# Designing a minibinder against an Rrf2 family regulator

An arginine projects from a helix at one end of this site, with leucines and glutamines farther along and a glycine-rich loop nearby. The target is an Rrf2 family transcriptional regulator from Planctomycetota, possibly a single domain of it, and the binder has 75 residues.

Target sequence: MRLSAKAQYACVAMVDLACRAGDTKPIQLKHIADKHGISQRFLVQILLQLKGAGLVDSTRGATGGYLLAKSPKLISLADIVHAIDQLPPPAPSALSGLYSAPLIHVVSEALQDAQDREQRRLAEITLDELVRQTHQCSEISYQI

Starting binder: SEAEEEFFKEGLRIYREVRKEEPNYSDAFFERFYAELDKAAEKIGGVSEKDVDDFLDMLARDLMDDDDIAALLAQ

This is the structural model for those sequences.
């Protein structure tokens, strides 16, 4: 399954917030937008959807901004994708009317298994893991 | 400015109205919300794209429940 552009930018913004979780200072919207080349309207939509899902909080006022609502250990890529793409409940398969046919059952089972594996993989990837990889690549604290 | 202040209040009214019909932050919510904001900015006149961006930043950052917004609009 292909992630939407919005979900991809949301993942980037969430990793950025997770990298700064130790600072406890909220991050301003303009800083995130400018750093990653995201339009401000697009980022507002992303951040409100993430807030609605309980993944992001904000602080009020001119010195306010955004921060994670939960520990990076508790937020997976699956959580972010679900918040942004707003996956509807699984729709009945177009094949459900032919449920009794052995061929349709085999195909439906294979398609469901593939979808289940993808969801499990996304759920295994936490922001905490990605932050550690990011520290190795971009905010280099070399072990000298 | 007077136009920016008028836009701010109208933007909050639009947000409340669209939230009533689209209670989730769905794609439909933002599509309607942003369209209505653009209409309001055009109707008021003298509202720049920066003014709209500043409003949206403040809305997302300071997001208040409906009672807080109603109180602010009553001032």
């Amino acid at each position: 399954m292909r992630l939407s552009a919005k979900a991809q930018y949301a993942c980037v913004a969430m990793v950025d917030l997770a990298c700064r979780a130790g600072d406890t200072k909220p991050i301003q919207l303009k800083h995130i937008a400018d750093k990653h080349g995201i339009s401000q309207r697009f980022l507002v939509q992303i951040l409100l959807q993430l807030k609605g899902a309980g993944l992001v909080d904000s602080t009020r006022g001119a010195t306010g901004g955004y921060l994670l609502a939960k520990s990076p250990k508790l937020i997976s890529l699956a959580d972010i994708v679900h918040a942004i793409d707003q996956l509807p409940p699984p729709a009945p398969s177009a094949l459900s009317g032919l449920y009794s046919a052995p061929l349709i059952h085999v195909v439906s089972e294979a398609l469901q298994d593939a979808q289940d594996r993808e969801q499990r993989r996304l759920a295994e990837i936490t922001l905490d893991e990605l932050v550690r990889q990011t520290h190795q690549c971009s905010e280099i604290s070399y072990q000298i | 400015s007077e136009a920016e202040e008028e836009f701010f209040k109208e933007g909050l009214r639009i947000y409340r109205e669209v939230r009533k019909e689209e209670p989730n932050y769905s794609d439909a919510f933002f599509e309607r919300f942003y369209a209505e904001l653009d209409k309001a900015a055009e109707k008021i006149g003298g509202v720049s794209e920066k003014d709209v961006d500043d409003f949206l930043d403040m809305l997302a950052r300071d997001l208040m429940d409906d009672d807080d917004i109603a109180a602010l609009l009553a001032q």

All structures and outcomes here come from computational prediction, not measurement. Each round alters the best design so far and is compared with it. Replacements are always in the binder, and the residues they contact are the target's.

## Round 1

Glutamate 49 forms a salt bridge with the target's Arg41, while arginine 61 and aspartate 62 hold the region from Ser58 to Tyr66. What follows from changing glutamate 49 to leucine, arginine 61 to alanine and aspartate 62 to asparagine?

Computed binding drops sharply. Leu49 has no steady partner, and Ala61 and Asn62 only graze the loop. Loosening both ends of the interface probably explains the fall.

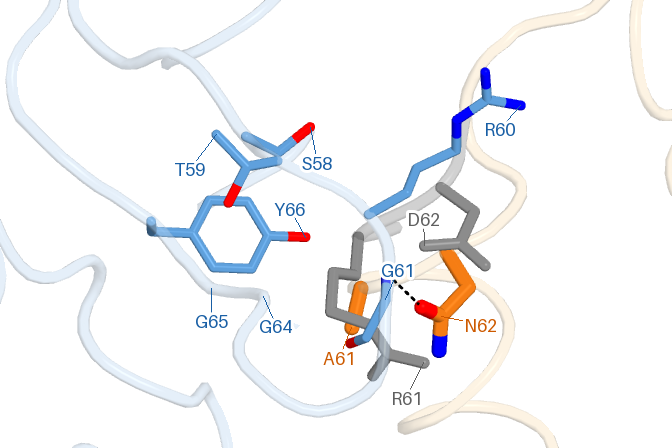
Arginine 61 to alanine and aspartate 62 to asparagine near the target's Arg60, Gly61 and Tyr66, with old side chains gray, new ones orange and target residues blue. Each close-up shows one of several predicted models, with close polar atoms joined by dashes; the description keeps to bonds found in a majority of the models.

## Round 2

Tyrosine 34 lies against the target's Arg41, alanine 60 against Val44 and Leu48, and arginine 61 along the loop. How does the design fare with tyrosine 34 to glutamate, alanine 60 to glutamate and arginine 61 to serine?

Computed binding goes far down, and the binder cannot be placed reliably. Pushing a charge into a hydrophobic patch at position 60 may contribute, but there are no dependable contacts to check.

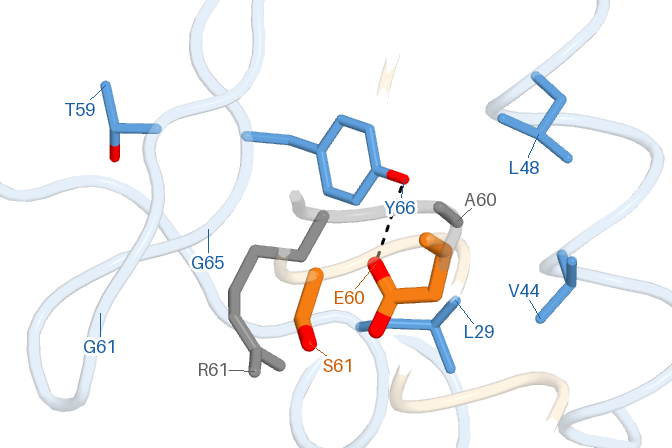
Alanine 60 to glutamate and arginine 61 to serine, with the target's Val44, Leu48 and Tyr66.

## Round 3

In the binder's third helix, aspartate 53 rests on the target's Gln40. Alanine 60 touches Val44 and Leu48, and its backbone hydrogen-bonds to Lys51. What do aspartate 53 to leucine and alanine 60 to valine do?

Computed binding goes up, and both are carried forward. Leu53 still meets Gln40. Val60 keeps the backbone bond and contacts Leu47, Leu48 and Tyr66, while the binder's Asp57 gains contacts with Leu29 and Tyr66. Valine plausibly fills the hydrophobic patch more fully, though either replacement could be responsible.

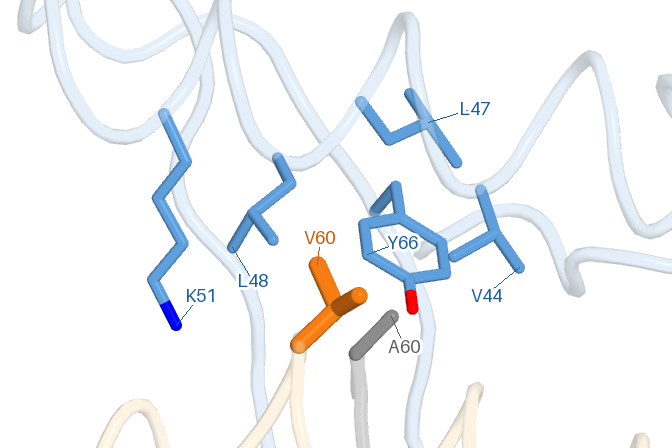
Alanine 60 to valine among the target's Leu47, Leu48 and Tyr66.

## Round 4

Phenylalanine 30 covers the target's Gln45 and Leu48, while aspartate 38 and glutamate 49 both pair with Arg41. What comes of phenylalanine 30 to methionine, aspartate 38 to proline and glutamate 49 to tyrosine?

The result is a large fall in computed binding. Both salt bridges vanish, and Met30 reaches only Gln45. Proline may also distort the second helix.

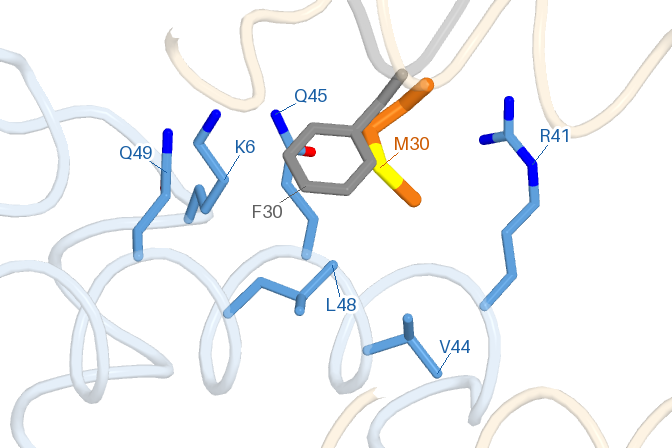
Phenylalanine 30 to methionine near the target's Gln45 and Leu48.

## Round 5

Phenylalanine 7 and glutamate 22 have no steady target contact. Tyrosine 34 touches the target's Arg41 and Gln45 and hydrogen-bonds to the Arg41 backbone. What happens with phenylalanine 7 to leucine, glutamate 22 to tyrosine and tyrosine 34 to phenylalanine?

Computed binding holds about level, and the replacements are not kept. Leu7 and Tyr22 make no lasting contact. Phe34 loses the hydrogen bond but keeps the packing, suggesting that the ring matters more than its hydroxyl.

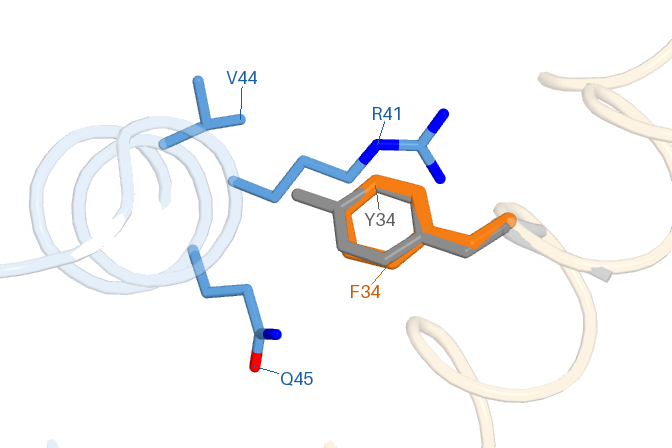
Tyrosine 34 to phenylalanine beside the target's Arg41 and Gln45.

## Round 6

Binder positions 43, 64 and 72 currently lack steady partners on the target. What is the effect of lysine 43 to arginine, methionine 64 to asparagine and leucine 72 to tyrosine?

Computed binding rises, so all three join the best design so far. Only Asn64, in a loop, gains a partner, hydrogen-bonding to the target's Lys51. Its amide suits a lysine better than methionine does, although indirect help from the other replacements cannot be excluded.

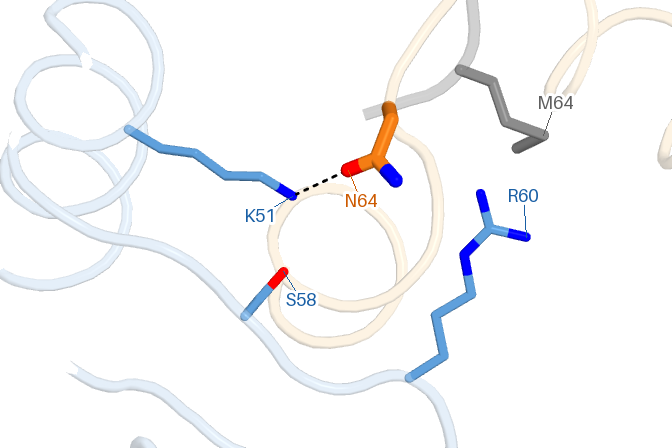
Methionine 64 to asparagine near the target's Lys51.

## Round 7

Tyrosine 25, in a loop, lies on the target's Leu48 and Gln49, and glutamate 49 pairs with Arg41. Where do tyrosine 25 to aspartate and glutamate 49 to arginine lead?

Computed binding goes down. Asp25 keeps the same partners, but Arg49 has none. The lost salt bridge and a like charge near the target's Arg41 are plausible causes.

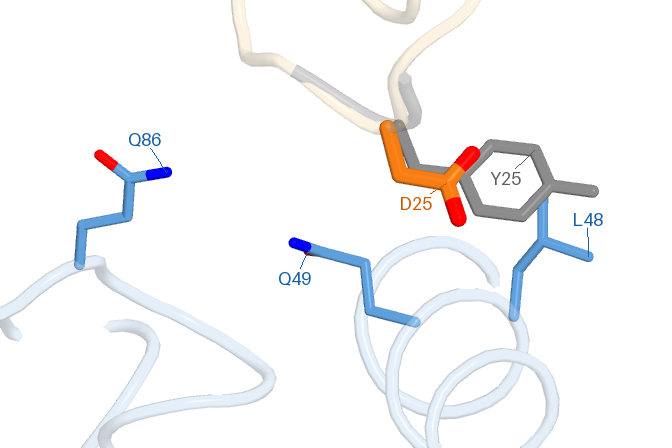
Tyrosine 25 to aspartate beside the target's Leu48 and Gln49.

## Round 8

Phenylalanine 30 now spans the target's Gln45, Leu48 and Gln49. Arginine 61 bonds to Ser58, Gly61 and Tyr66, and leucine 63 brushes Lys51. What about phenylalanine 30 to histidine, arginine 61 to serine and leucine 63 to phenylalanine?

Computed binding declines. His30 retains only Gln45, and Ser61 keeps Ser58 and Tyr66 but loses the loop glycines. Phe63 adds a backbone bond to Lys51, apparently too little to offset the smaller contact surface.

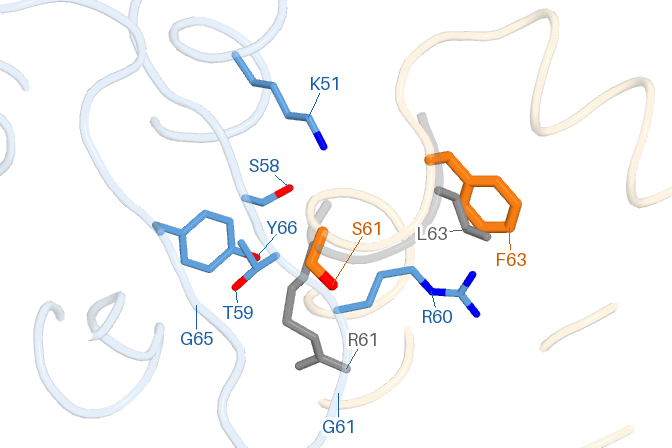
Arginine 61 to serine and leucine 63 to phenylalanine, with the target's Lys51, Ser58 and Tyr66.

## Round 9

The rings at binder positions 30 and 34 flank the target's Gln45, while aspartate 62 holds Arg60 and the Gly61 backbone. How do phenylalanine 30 to glycine, tyrosine 34 to asparagine and aspartate 62 to glutamate perform?

Computed binding falls steeply. Gly30 and Asn34 hardly reach the target, and Glu62 keeps Arg60 but loses Gly61. Removing both rings likely strips away much of the second helix's packing.

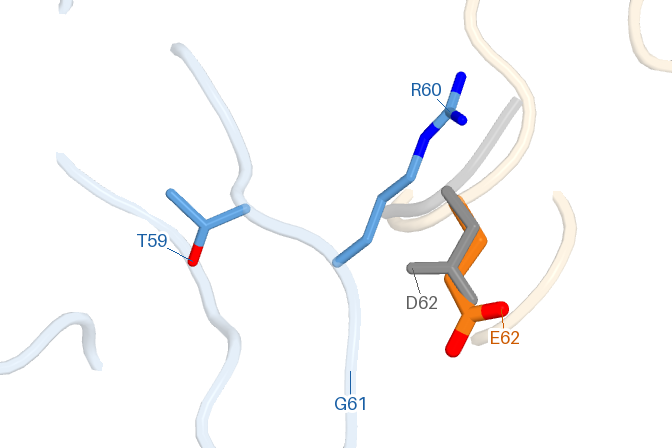
Aspartate 62 to glutamate beside the target's Arg60 and Gly61.

## Round 10

Tyrosine 34 and glutamate 49 engage the target's Arg41, and leucine 53 rests on Gln40. What results from tyrosine 34 to serine, glutamate 49 to aspartate and leucine 53 to alanine?

Computed binding is lower. Ser34 hydrogen-bonds to Arg41 without packing against it, and Ala53 scarcely meets Gln40. Asp49 loses the salt bridge despite keeping the charge, so reach seems to matter.

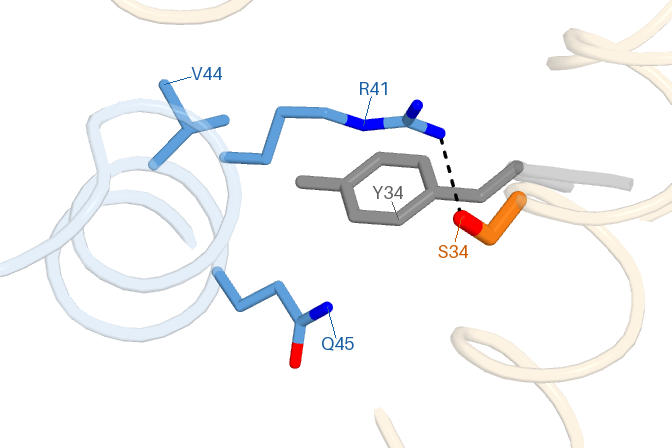
Tyrosine 34 to serine near the target's Arg41 and Gln45.

## Round 11

Aspartate 27 pairs with the target's Lys6, aspartate 57 touches Leu29 and hydrogen-bonds to Tyr66, and leucine 63 skims Lys51. What follows from aspartate 27 to glycine, aspartate 57 to serine and leucine 63 to glutamate?

Computed binding goes down a long way. Gly27 loses its partner, and Ser57 keeps only a backbone bond to Tyr66. Glu63 reaches Arg60 and Gly61, but the binder's Asn64 releases Lys51. The polar losses probably outweigh the gain.

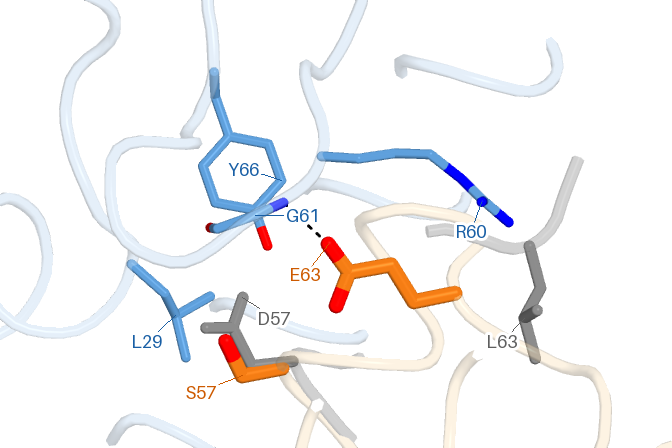
Aspartate 57 to serine and leucine 63 to glutamate, with the target's Leu29, Arg60 and Tyr66.

## Round 12

Serine 26 has no steady partner, arginine 61 follows the target's loop, and asparagine 64 bonds to Lys51. How does the design respond to serine 26 to aspartate, arginine 61 to lysine and asparagine 64 to histidine?

Computed binding decreases. Asp26 finds no partner, Lys61 keeps most loop contacts but loses the backbone bond to Tyr66, and His64 bonds to Lys51 and Arg60. Some packing on the target's Gln49 disappears, but the contacts offer no clear explanation.

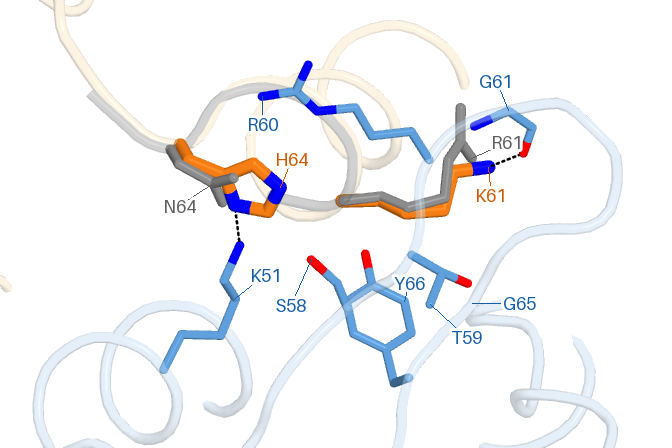
Arginine 61 to lysine and asparagine 64 to histidine, with the target's Lys51, Arg60 and Tyr66.

## Round 13

Tyrosine 25 covers the target's Leu48 and Gln49, valine 52 grazes Arg41, and aspartate 62 holds Arg60 and Gly61. What do tyrosine 25 to glutamine, valine 52 to glutamate and aspartate 62 to leucine bring?

They bring a large drop in computed binding. Gln25 makes only faint contact, and Leu62 leaves the loop. Glu52 pairs with Arg41 as the binder's Glu49 lets go, so that exchange likely does little to offset the losses.

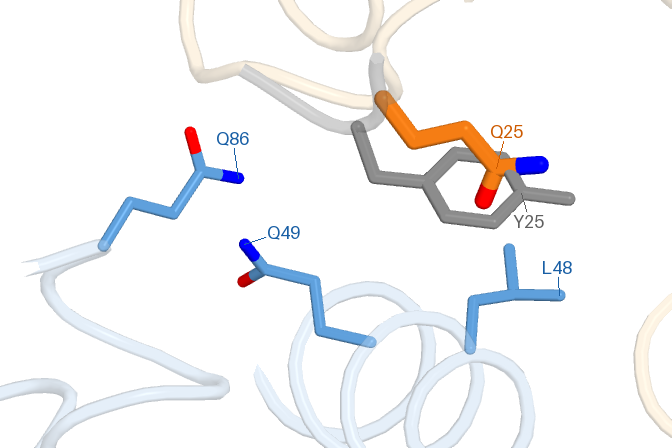
Tyrosine 25 to glutamine near the target's Leu48 and Gln49.

## Round 14

Tyrosine 34 sits against the target's Arg41 and Gln45, and aspartate 68, in the fourth helix, pairs with Arg60. What happens with tyrosine 34 to phenylalanine and aspartate 68 to glutamate?

Computed binding goes down. Phe34 keeps its packing and Glu68 its salt bridge, but the binder's Arg61 and Asp62 each lose a hydrogen bond. The longer acid may disturb the loop contacts, since Phe34 was tolerated in round 5, albeit in a different background.

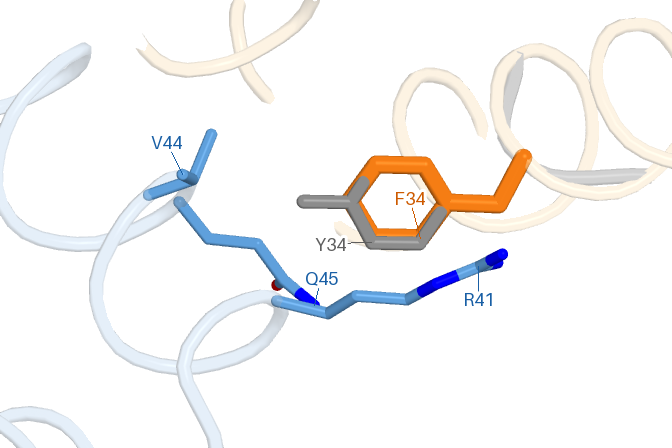
Tyrosine 34 to phenylalanine with the target's Arg41, Val44 and Gln45.

## Round 15

Tyrosine 34 contacts the target's Arg41 and Gln45, while arginine 61 lies against Gly61, Gly64 and Tyr66. What is the outcome of tyrosine 34 to aspartate and arginine 61 to tyrosine?

Computed binding is much lower. Asp34 keeps only a hydrogen bond to Gln45. Tyr61 packs widely, yet the binder's Asp62 and Asp68 lose their bonds to Arg60, hinting that the ring unsettles its neighbors.

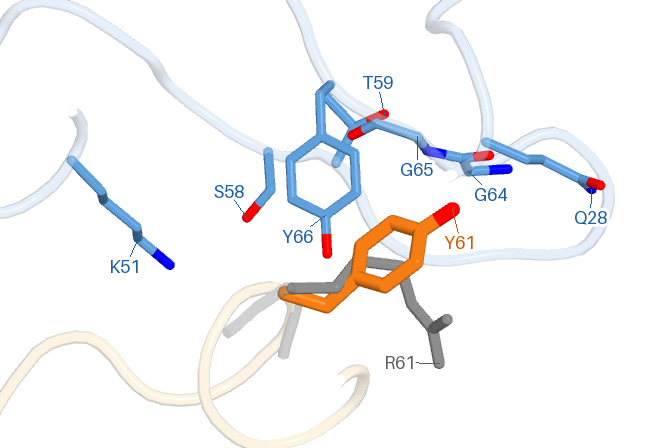
Arginine 61 to tyrosine near the target's Ser58, Thr59 and Tyr66.

## Round 16

Leucine 56 touches the target's Val44, and aspartates 62 and 68 both engage Arg60. Where do leucine 56 to isoleucine, aspartate 62 to glutamate and aspartate 68 to serine leave the design?

Computed binding falls heavily. Ile56 keeps Val44, and Glu62 takes over the salt bridge that Ser68 cannot make. However, Glu62 lacks aspartate's hydrogen bonds to the loop, and the binder's Val60 loses Leu47, suggesting a poorer fit.

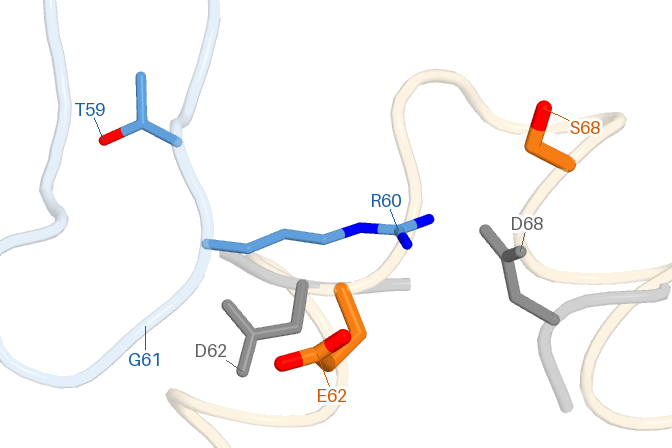
Aspartate 62 to glutamate and aspartate 68 to serine around the target's Arg60.

## Round 17

Phenylalanine 30 spans the target's Gln45, Leu48 and Gln49, glutamate 49 pairs with Arg41, and leucine 56 meets Val44. What comes of phenylalanine 30 to isoleucine, glutamate 49 to leucine and leucine 56 to valine?

Computed binding goes far down. Val56 still meets Val44, but Ile30 misses Leu48 and Leu49 forms no salt bridge. Both losses probably contribute.

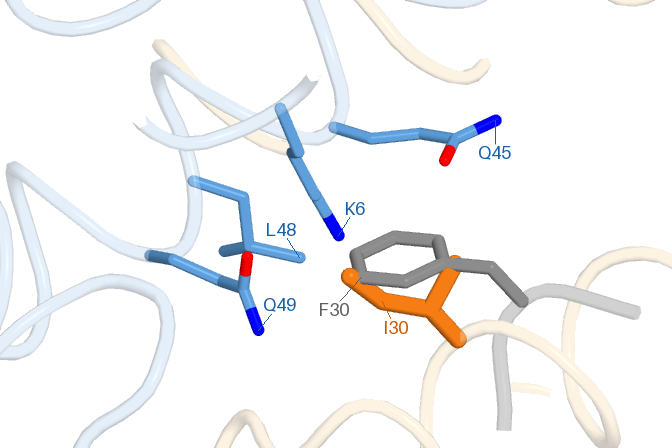
Phenylalanine 30 to isoleucine near the target's Gln45, Leu48 and Gln49.

## What this target wants

The best design is the one from round 6, which also carries the round 3 replacements. Its computed binding is far above the starting design's, and its interface is predicted with confidence.

Final binder: SEAEEEFFKEGLRIYREVRKEEPNYSDAFFERFYAELDKAAERIGGVSEKDVLDFLDMLVRDLNDDDDIAAYLAQ

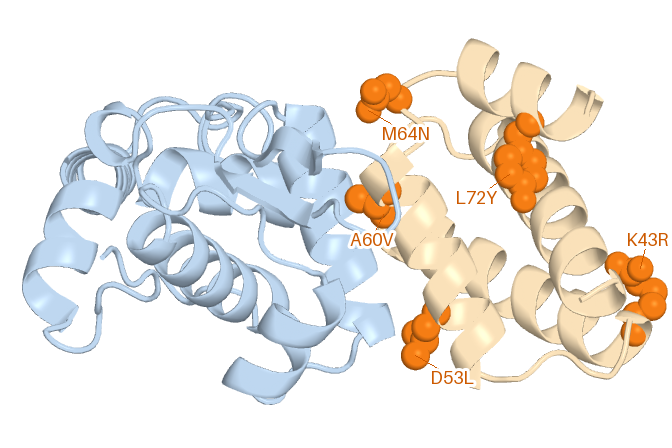
The final complex, with the target pale blue, the binder pale orange and side chains that differ from the start as orange spheres.

No replacement was tested alone, so preferences at single positions remain inferences. The predictions favor a hydrophobic center, with the binder's Val60 against the target's Leu47, Leu48 and Tyr66, and leucines at 53 and 56 against Gln40 and Val44. They favor aromatic rings at binder positions 25, 30 and 34, along the target helix running from Arg41 to Gln49.

Around that center, they favor acids of suitable length facing the target's positive charges: Asp27 for Lys6, Asp38 and Glu49 for Arg41, and Asp62 and Asp68 for Arg60. The binder's Asp57 and Arg61 supply hydrogen bonds around the target's Tyr66 and glycine-rich loop, and Asn64 offers an amide to Lys51.

The predictions disfavor trading those rings for smaller side chains, removing or resizing those acids, and replacing the binder's Arg61. Even swaps that preserve charge appear in designs with lower computed binding.